Researcher: The target is the copper amine oxidase-like N-terminal domain-containing protein from Lentisphaera, and the binder is a 65-residue minibinder. These are the two sequences.

Target: MRKNILIFALLSALSFSCINTPANLKNEEGQYVARNGKVIVHLDKQATDLFYPSLKYLADDLGAQITYSSKTKLAMQGKLDKGYEVSIELEQKLKSVCEVRVYSSRHKKPNDILSNQVISELLPLLQ

Starting binder: QPIDIDELRRFVRKHKKNKAVVRRLLRALHRYRKRAERRSSGAGAEELKKMYIQIKLDVLEIADS

Modelled complex:
């Protein structure tokens, strides 16, 4: 199976038809890469099923202090020391496609390093 | 989650110029390994988790320096 080429073709078809939100591409090591502090991935899951596992990750594994969570809006935010913040949003795009959006900042500036860490640790817990 | 020592060593080589933070990280990593070698539960497991979280914060701070 051609991993990167197939993912690229699938995302292009979806963006052209119904969804105009491209997922972040993987790097050469097969890892998702943040841009402007943000990583977007699509999972064959229900967003409502992912809410509490994502919140648990922020609080327990990342050790963030939760400053916002809403099961209705499927969104959460946490703070770490040294001015770091993380937000996670979940959105059901299609019946079978949940969009997971991670945004991180330090002192109000986008932070790719933290978002890359979050997505690499979070995704295995959601699958 | 287990700490990947080889990845961390490569990371430290890339960010040598913040020696104070690097020294703190290596000391914390040493304490973490010693604690993890003991079979721990309850309070010991919670302490180990706090040490792991602090190590991740130190790595993040080095990456941002």
């Amino acid at each position: 199976m051609r991993k990167n080429i197939l993912i690229f073709a699938l995302l292009s078809a979806l963006s052209f038809s119904c969804i105009n939100t491209p997922a972040n591409l993987k790097n050469e090591e097969g890892q998702y890469v943040a841009r402007n502090g943000k990583v977007i991935v699509h999972l064959d899951k229900q967003a409502t099923d992912l809410f509490y596992p994502s919140l648990k990750y922020l609080a327990d594994d990342l050790g963030a202090q939760i400053t916002y969570s809403s099961k209705t809006k499927l969104a959460m935010q946490g703070k770490l020391d040294k001015g770091y913040e993380v937000s996670i949003e979940l959105e059901q795009k299609l019946k079978s496609v949940c969009e997971v959006r991670v945004y991180s900042s330090r002192h109000k500036k986008p932070n790719d390093i933290l978002s890359n860490q979050v997505i690499s640790e979070l995704l295995p817990l959601l699958q | 989650q287990p700490i990947d020592i080889d990845e961390l060593r490569r990371f430290v080589r890339k960010h040598k110029k913040n020696k104070a933070v690097v020294r703190r990280l290596l000391r914390a990593l040493h304490r973490y390994r010693k604690r993890a070698e003991r079979r721990s539960s309850g309070a010991g497991a919670e302490e180990l988790k706090k040490m792991y979280i602090q190590i991740k914060l130190d790595v993040l701070e080095i990456a941002d320096s």

Modeller: Everything said here about structure and binding is computed, not measured: these are in silico predictions, ranked by how a model rates the interface.

Researcher: Trial 1 combines L60M + D64E, both in the binder's helix 3. How does the pair fare?

Modeller: Predicted binding is reduced, so the starting design remains the parent sequence. In the parent, L60 packs against the target's Y84, I113 and L114, while D64 hydrogen-bonds to Y84 and N111 and forms a salt bridge with R106. The model gives no reliable placement for the double mutant, so its new contacts are unknown. Glutamate keeps the negative charge but is longer, which may suit this polar pocket less well; the pairing leaves each mutation's share open.

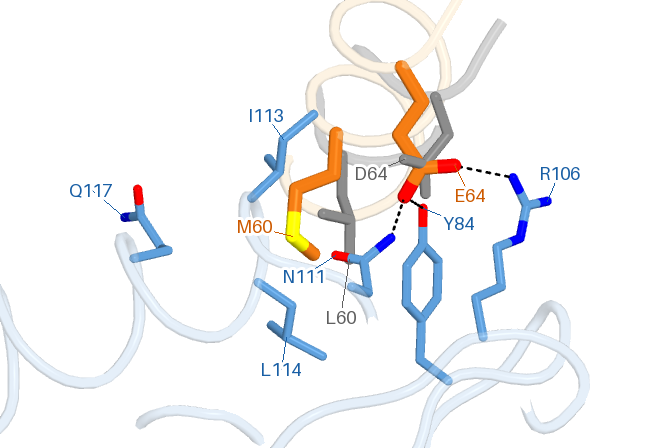
Close-up of L60M + D64E near target residues Y84, R106, N111, I113, L114 and Q117, with the old side chains gray, the new ones orange and the target's residues blue. These views use one predicted model apiece and draw its polar contacts as dashes; the discussion ignores those that don't recur across predictions.

Researcher: Trial 2 is K49E + L60N, again in helix 3. What changes?

Modeller: The pair is predicted to be damaging, and the parent sequence stays as it was. K49 hydrogen-bonds to the backbone of the target's D60 and lies against that residue; L60 fills the greasy patch of Y84, I113 and L114. No trustworthy pose is available for the variant. A likely reason is that K49E puts a negative charge beside the acidic D60 and D61, while L60N puts a polar group among hydrophobic neighbours. The two effects cannot be separated.

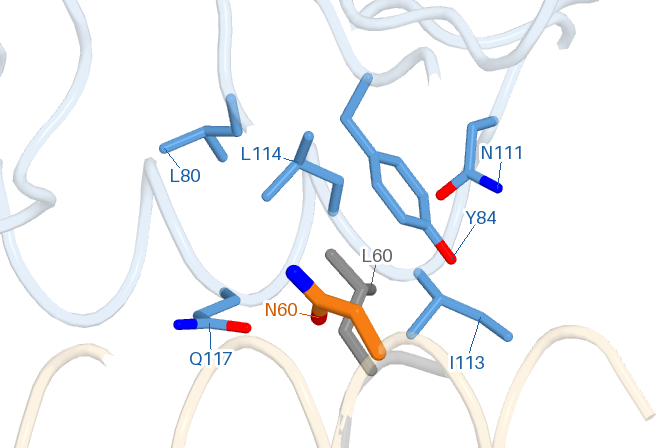
L60N laid onto the earlier design's pose, near target residues L80, Y84, N111, I113, L114 and Q117.

Researcher: Trial 3 is L57A alone, in helix 3. Does trimming that side chain matter?

Modeller: Predicted binding is essentially unchanged, and the parent sequence is kept. L57 packs on the target's L80, and A57 makes no steady contact. The pose shifts as well: the binder's I53 leaves G63, while R23 in helix 2 now packs on Q31 and N116 and hydrogen-bonds to the backbone of Y32. Those gains may offset the lost hydrophobic packing.

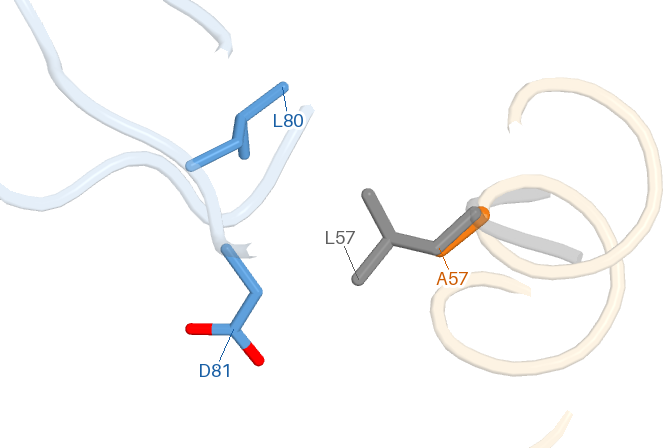
Close-up of L57A with target residues L80 and D81.

Researcher: Trial 4 swaps one positive side chain for another in helix 3: K56R.

Modeller: The mutation is predicted to be tolerated, with no real change in affinity, so it is not carried forward. K56 forms a salt bridge with the target's E121 and hydrogen-bonds to the backbone of D61. The arginine's own contacts can't be read with confidence, but it retains the positive charge, which probably explains the neutral result.

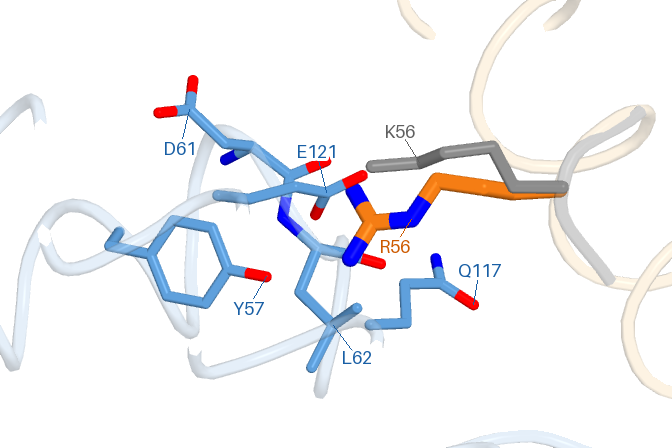
K56R laid onto the earlier design's pose, near target residues Y57, D61, L62, Q117 and E121.

Researcher: Trial 5 is K34S, in helix 2. What does it do?

Modeller: Predicted binding is greatly improved, and K34S enters the parent sequence. Yet neither K34 nor S34 steadily touches the target. The pose shifts: R23 now packs on Q31 and N116 and bonds to the backbone of Y32, while I53 loses G63 and D64 loses its salt bridge with R106. L57A brings the same R23 contacts without a gain, so the contacts alone don't explain this result.

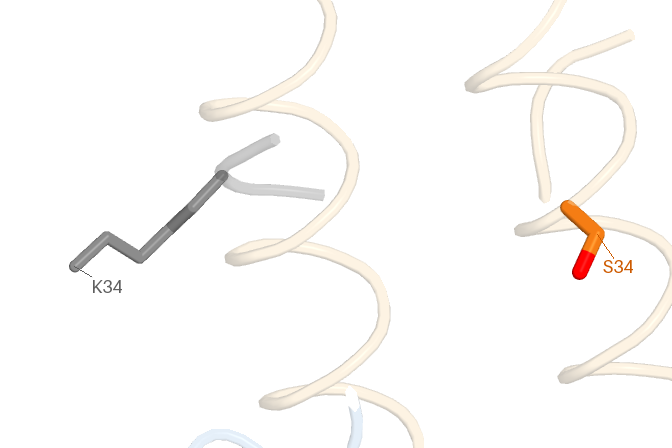
K34S with the old binder laid onto the new pose; no target residue is close enough to be drawn.

Researcher: Trial 6 is D64A, a single mutation near the end of helix 3.

Modeller: It is predicted to destabilize the complex severely, so D64 stays in the parent sequence. There, the aspartate hydrogen-bonds to the target's Y84 and N111. The variant has no dependable pose, but alanine's side chain cannot form hydrogen bonds at all, and that loss is the likely cause.

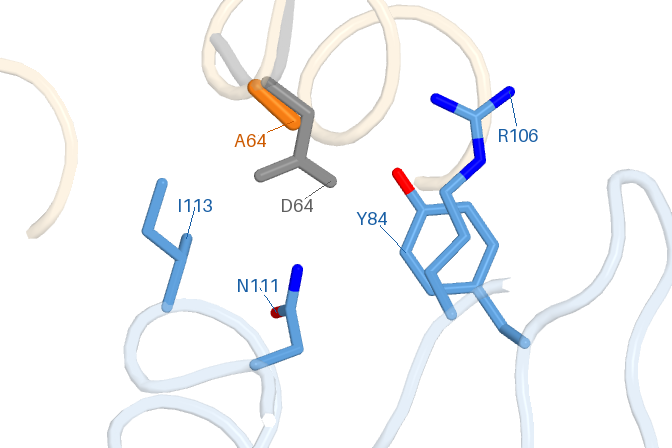
D64A laid onto the earlier design's pose, near target residues Y84, R106, N111 and I113.

Researcher: Trial 7 adds two arginines, A20R in helix 2 and M51R in helix 3.

Modeller: Affinity is expected to stay about the same, and neither mutation is kept. A20 and M51 make no steady target contacts in the parent. R20 gains a salt bridge with the target's E29, whereas R51 still touches nothing steadily. Meanwhile, R33 in the binder no longer packs on D61, which may cancel some of the benefit of the new charge pair.

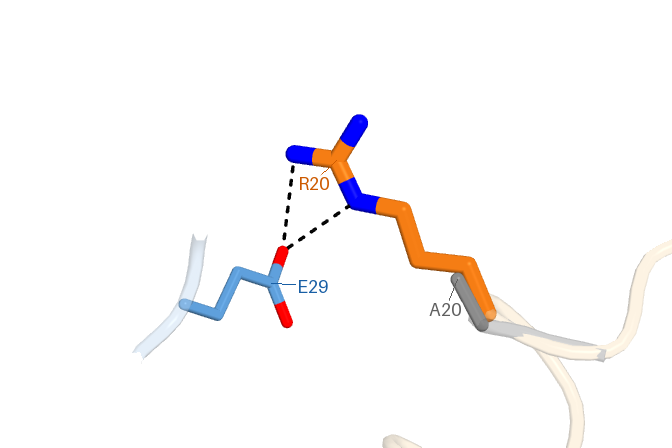
Close-up of A20R with target residue E29.

Researcher: Trial 8 joins H30K in helix 2 with L60W in helix 3.

Modeller: The combination is expected to reduce affinity sharply, and the parent sequence stands. H30 hydrogen-bonds to the target's E121 and packs on it. L60 packs on Y84, I113 and L114, and its backbone bonds to Y84. The model cannot place the variant convincingly. Lysine could still pair with an acidic residue, so the bulk of tryptophan at position 60 is one plausible problem, though the pairing leaves this unproven.

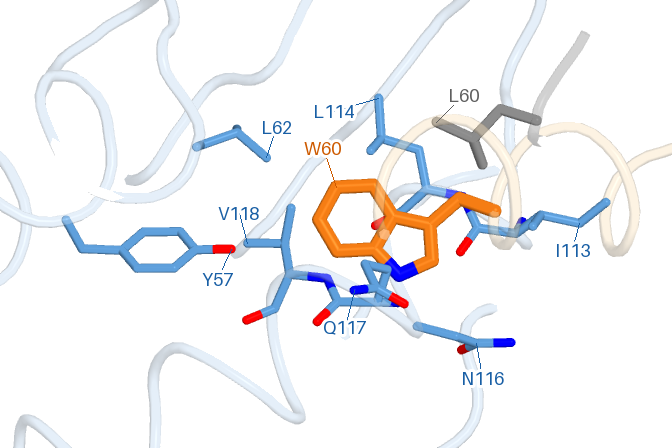
L60W laid onto the earlier design's pose, near target residues Y57, L62, I113, L114, N116, Q117 and V118.

Researcher: Trial 9 is A63K, in helix 3. How does a long, charged side chain do there?

Modeller: Predicted binding is reduced, and A63 is retained. The alanine only grazes the target's I113, while K63 packs on it. Elsewhere, I53 regains G63, K56 bonds to the backbone of D61 and L57 reaches D81, but R23 loses Q31, N116 and the backbone of Y32. A charged chain against hydrophobic I113 is probably a poor exchange for a small, neutral one.

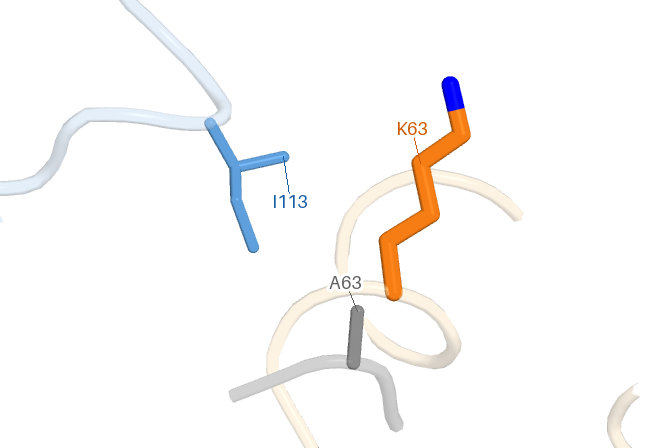
Close-up of A63K with target residue I113.

Researcher: Trial 10 pairs V22I in helix 2 with D64W in helix 3.

Modeller: The pair is predicted to be highly damaging, so the parent sequence does not change. V22 makes only slight contact with the target's I113, whereas D64 hydrogen-bonds to Y84 and N111. No pose of the variant can be relied on. Tryptophan is bulky and lacks aspartate's negative charge, a likely mismatch for this polar site, although V22I is not tested separately.

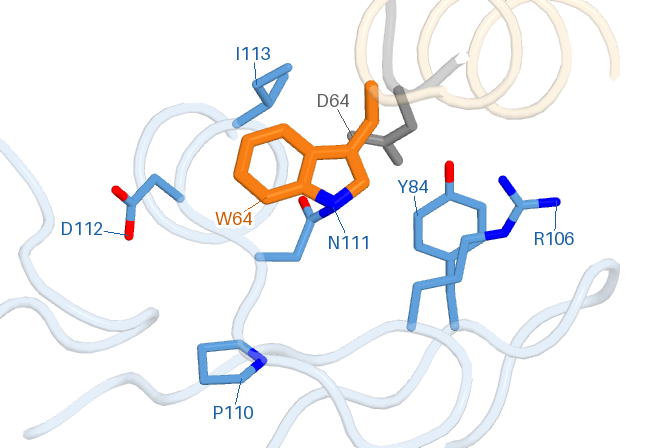
D64W laid onto the earlier design's pose, near target residues Y84, R106, P110, N111, D112 and I113.

Researcher: Trial 11 replaces two leucines with positive residues: L26K in helix 2 and L57R in helix 3.

Modeller: Predicted binding falls steeply, and both leucines remain. L26 packs on the target's Q117 and L57 on L80. In the variant, which adopts a different pose, K26 has no steady contact and R57 hydrogen-bonds to the backbone of G63. That new bond evidently doesn't compensate; losing hydrophobic packing at both positions may be the reason, with the blame undivided.

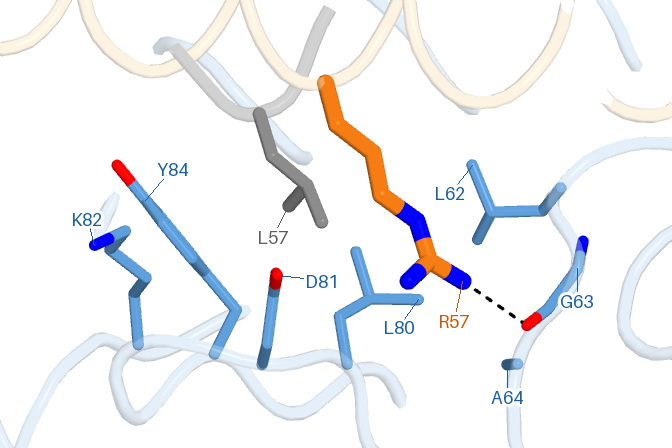
Close-up of L57R with target residues L62, G63, A64, L80, D81, K82 and Y84.

Researcher: Trial 12 is R27L + L60M, one mutation in helix 2 and one in helix 3.

Modeller: The pair is predicted to be strongly advantageous, and both mutations join the parent sequence. R27 sits loosely near the target's Q31, Q117 and S120; L27 packs on S120. M60 keeps the contacts of L60: packing on Y84, I113 and L114, plus the backbone bond to Y84. R23 also gains a hydrogen bond to S120. The closer contact around S120 may help, but the trial doesn't show which mutation earns the credit.

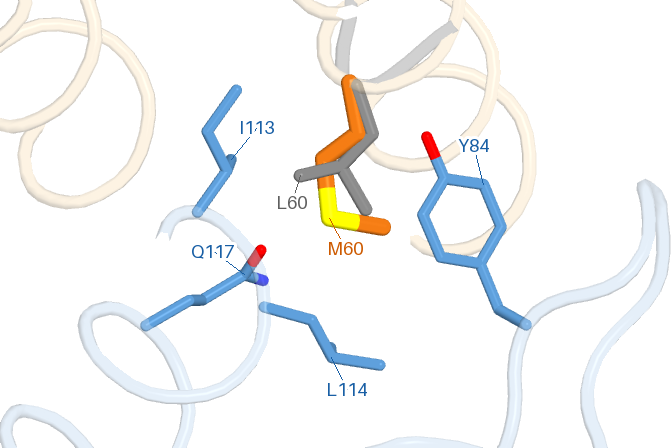
Close-up of L60M with target residues Y84, I113, L114 and Q117.

Researcher: Trial 13 is Q54R + M60W, both in helix 3.

Modeller: The complex is predicted to be strongly destabilized, so M60 stays in the parent. Q54 only brushes the target's D81, and R54 has no steady contact. W60 actually touches more than M60 does: it still packs on Y84, I113 and L114, adds L62, L80 and Q117, and keeps the backbone bond to Y84. More contact is therefore not better here. Strain from the bulky ring is possible, but the contacts do not show it.

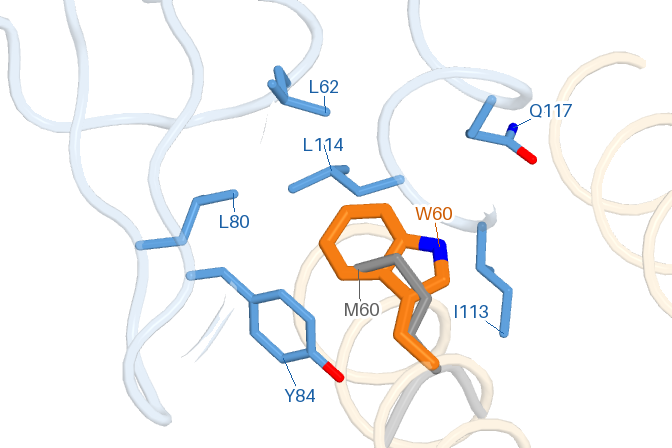
Close-up of M60W with target residues L62, L80, Y84, I113, L114 and Q117.

Researcher: Trial 14 is L26T + R33K, both in helix 2.

Modeller: This pair is expected to reduce affinity greatly, and neither mutation is adopted. L26 packs on the target's Q117, while R33 forms a salt bridge with D61 and hydrogen-bonds to its backbone. The new side chains can't be placed with confidence. Since lysine preserves the charge at position 33, the smaller, more polar threonine may be the larger problem, but that remains a guess.

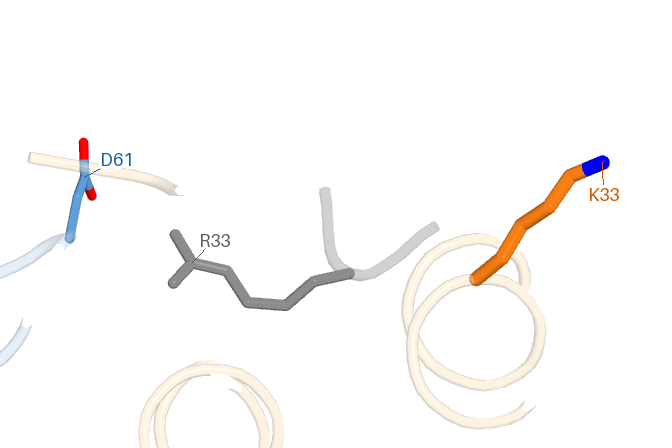
R33K laid onto the earlier design's pose, near target residue D61.

Researcher: Trial 15 keeps R33K but combines it with L26R.

Modeller: Predicted binding is again much reduced, leaving the parent sequence intact. The contacts at stake are the same: L26 against the target's Q117, and R33 with D61. This variant also lacks a usable pose. Arginine brings length and charge where leucine offers a compact hydrophobic surface, a plausible cause, but R33K is present here too.

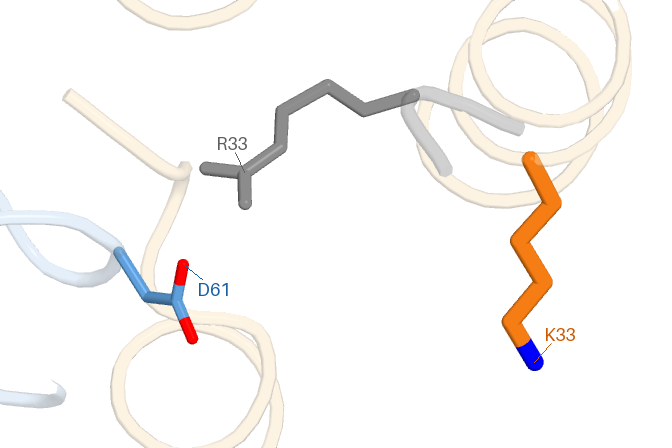
R33K, from the pair with L26R, laid onto the earlier design's pose near target residue D61.

Researcher: Trial 16 is R33F in helix 2 with M60L in helix 3.

Modeller: Predicted binding is improved, and both mutations enter the parent sequence. F33 has no steady contact, so R33's salt bridge and backbone bond to the target's D61 disappear. L60 preserves M60's contacts. K49 trades its bond to the D60 backbone for a salt bridge with D61, while Q117 gains bonds from Y52 and the L26 backbone. L27 loses S120, and H30 its bond to E121. K49 may take over the charge pairing with D61, but the gain belongs to the pair.

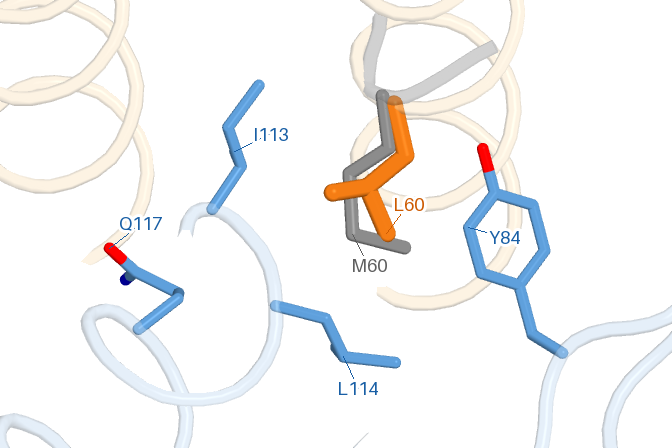
Close-up of M60L with target residues Y84, I113, L114 and Q117.

Researcher: Trial 17 is R23L in helix 2 plus S40A in a loop.

Modeller: The pair is predicted to be severely damaging, and the parent sequence holds. R23 packs on the target's Q31 and N116, and hydrogen-bonds to S120 and the backbone of Y32. L23 still packs on Q31 and N116 and adds Q117, but its side chain can't make those hydrogen bonds, the probable reason for the drop. Position 40 has no steady contact before or after.

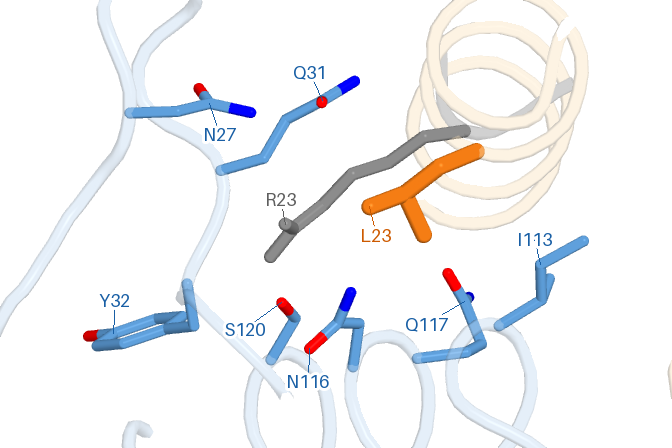
Close-up of R23L with target residues N27, Q31, Y32, I113, N116, Q117 and S120.

Researcher: Trial 18 is A20R + R23L, both in helix 2.

Modeller: Predicted binding drops heavily once more, so neither is accepted. R20 packs on the target's T21, and L23 retains only N116, losing Q31 and the bonds to S120 and the Y32 backbone. The pose shifts, bringing the binder's F11 against the target's L11 and K19 against I113. Loss of the arginine's polar bonds is again the likeliest cause, although A20R comes with it.

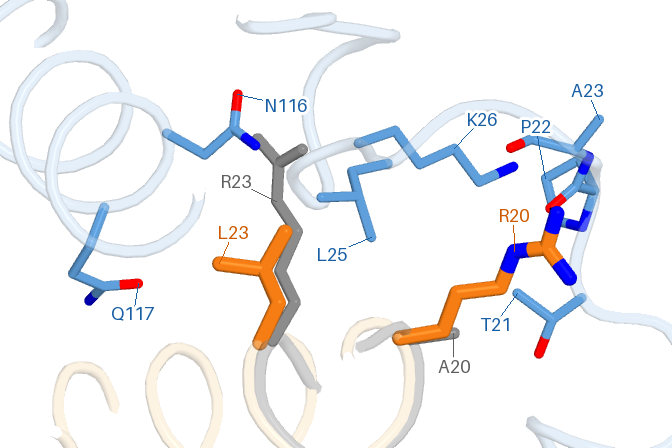
A20R + R23L with the old binder laid onto the new pose, near target residues T21, P22, A23, L25, K26, N116 and Q117.

Researcher: Which design is best overall?

Modeller: The parent sequence left by trial 16, which is predicted to bind far better than the start. It carries R27L, R33F and K34S, with L60 back to its original leucine.

Final binder: QPIDIDELRRFVRKHKKNKAVVRRLLLALHRYFSRAERRSSGAGAEELKKMYIQIKLDVLEIADS

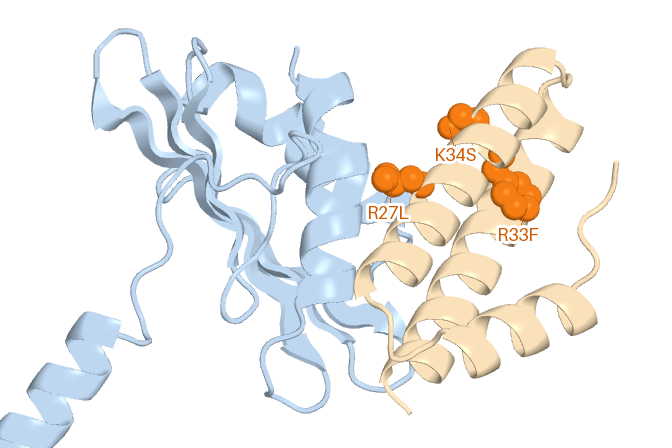
The whole final complex, with the target pale blue, the binder pale orange and the side chains that differ from the start shown as orange spheres.

Researcher: So what does this target want from a binder?

Modeller: The predictions favor aspartate at position 64, facing the target's Y84 and N111. Alanine alone is highly damaging there, and glutamate and tryptophan both fail in pairs. Position 60 favors leucine or methionine against Y84, I113 and L114; asparagine and tryptophan appear only in losing pairs.

In helix 2, arginine at 23 looks important for its polar bonds to S120 and the Y32 backbone, and leucine at 26 for packing on Q117. Every replacement at either position fails, though always beside another mutation. Positive charge suits position 56, near E121, where lysine and arginine score alike. K49 probably matters near D60 and D61 for the same reason, but its only test is paired.

Not every contact is essential. L57A is tolerated, and R33F belongs to an improving pair despite losing the salt bridge with D61. Position 63 favors a small residue over lysine. The clearest single gain, K34S, has no contact to explain it, so positions away from the interface deserve testing too. What to avoid is bulk at 60, loss of the acid at 64, and the assumption that more contacts mean tighter predicted binding.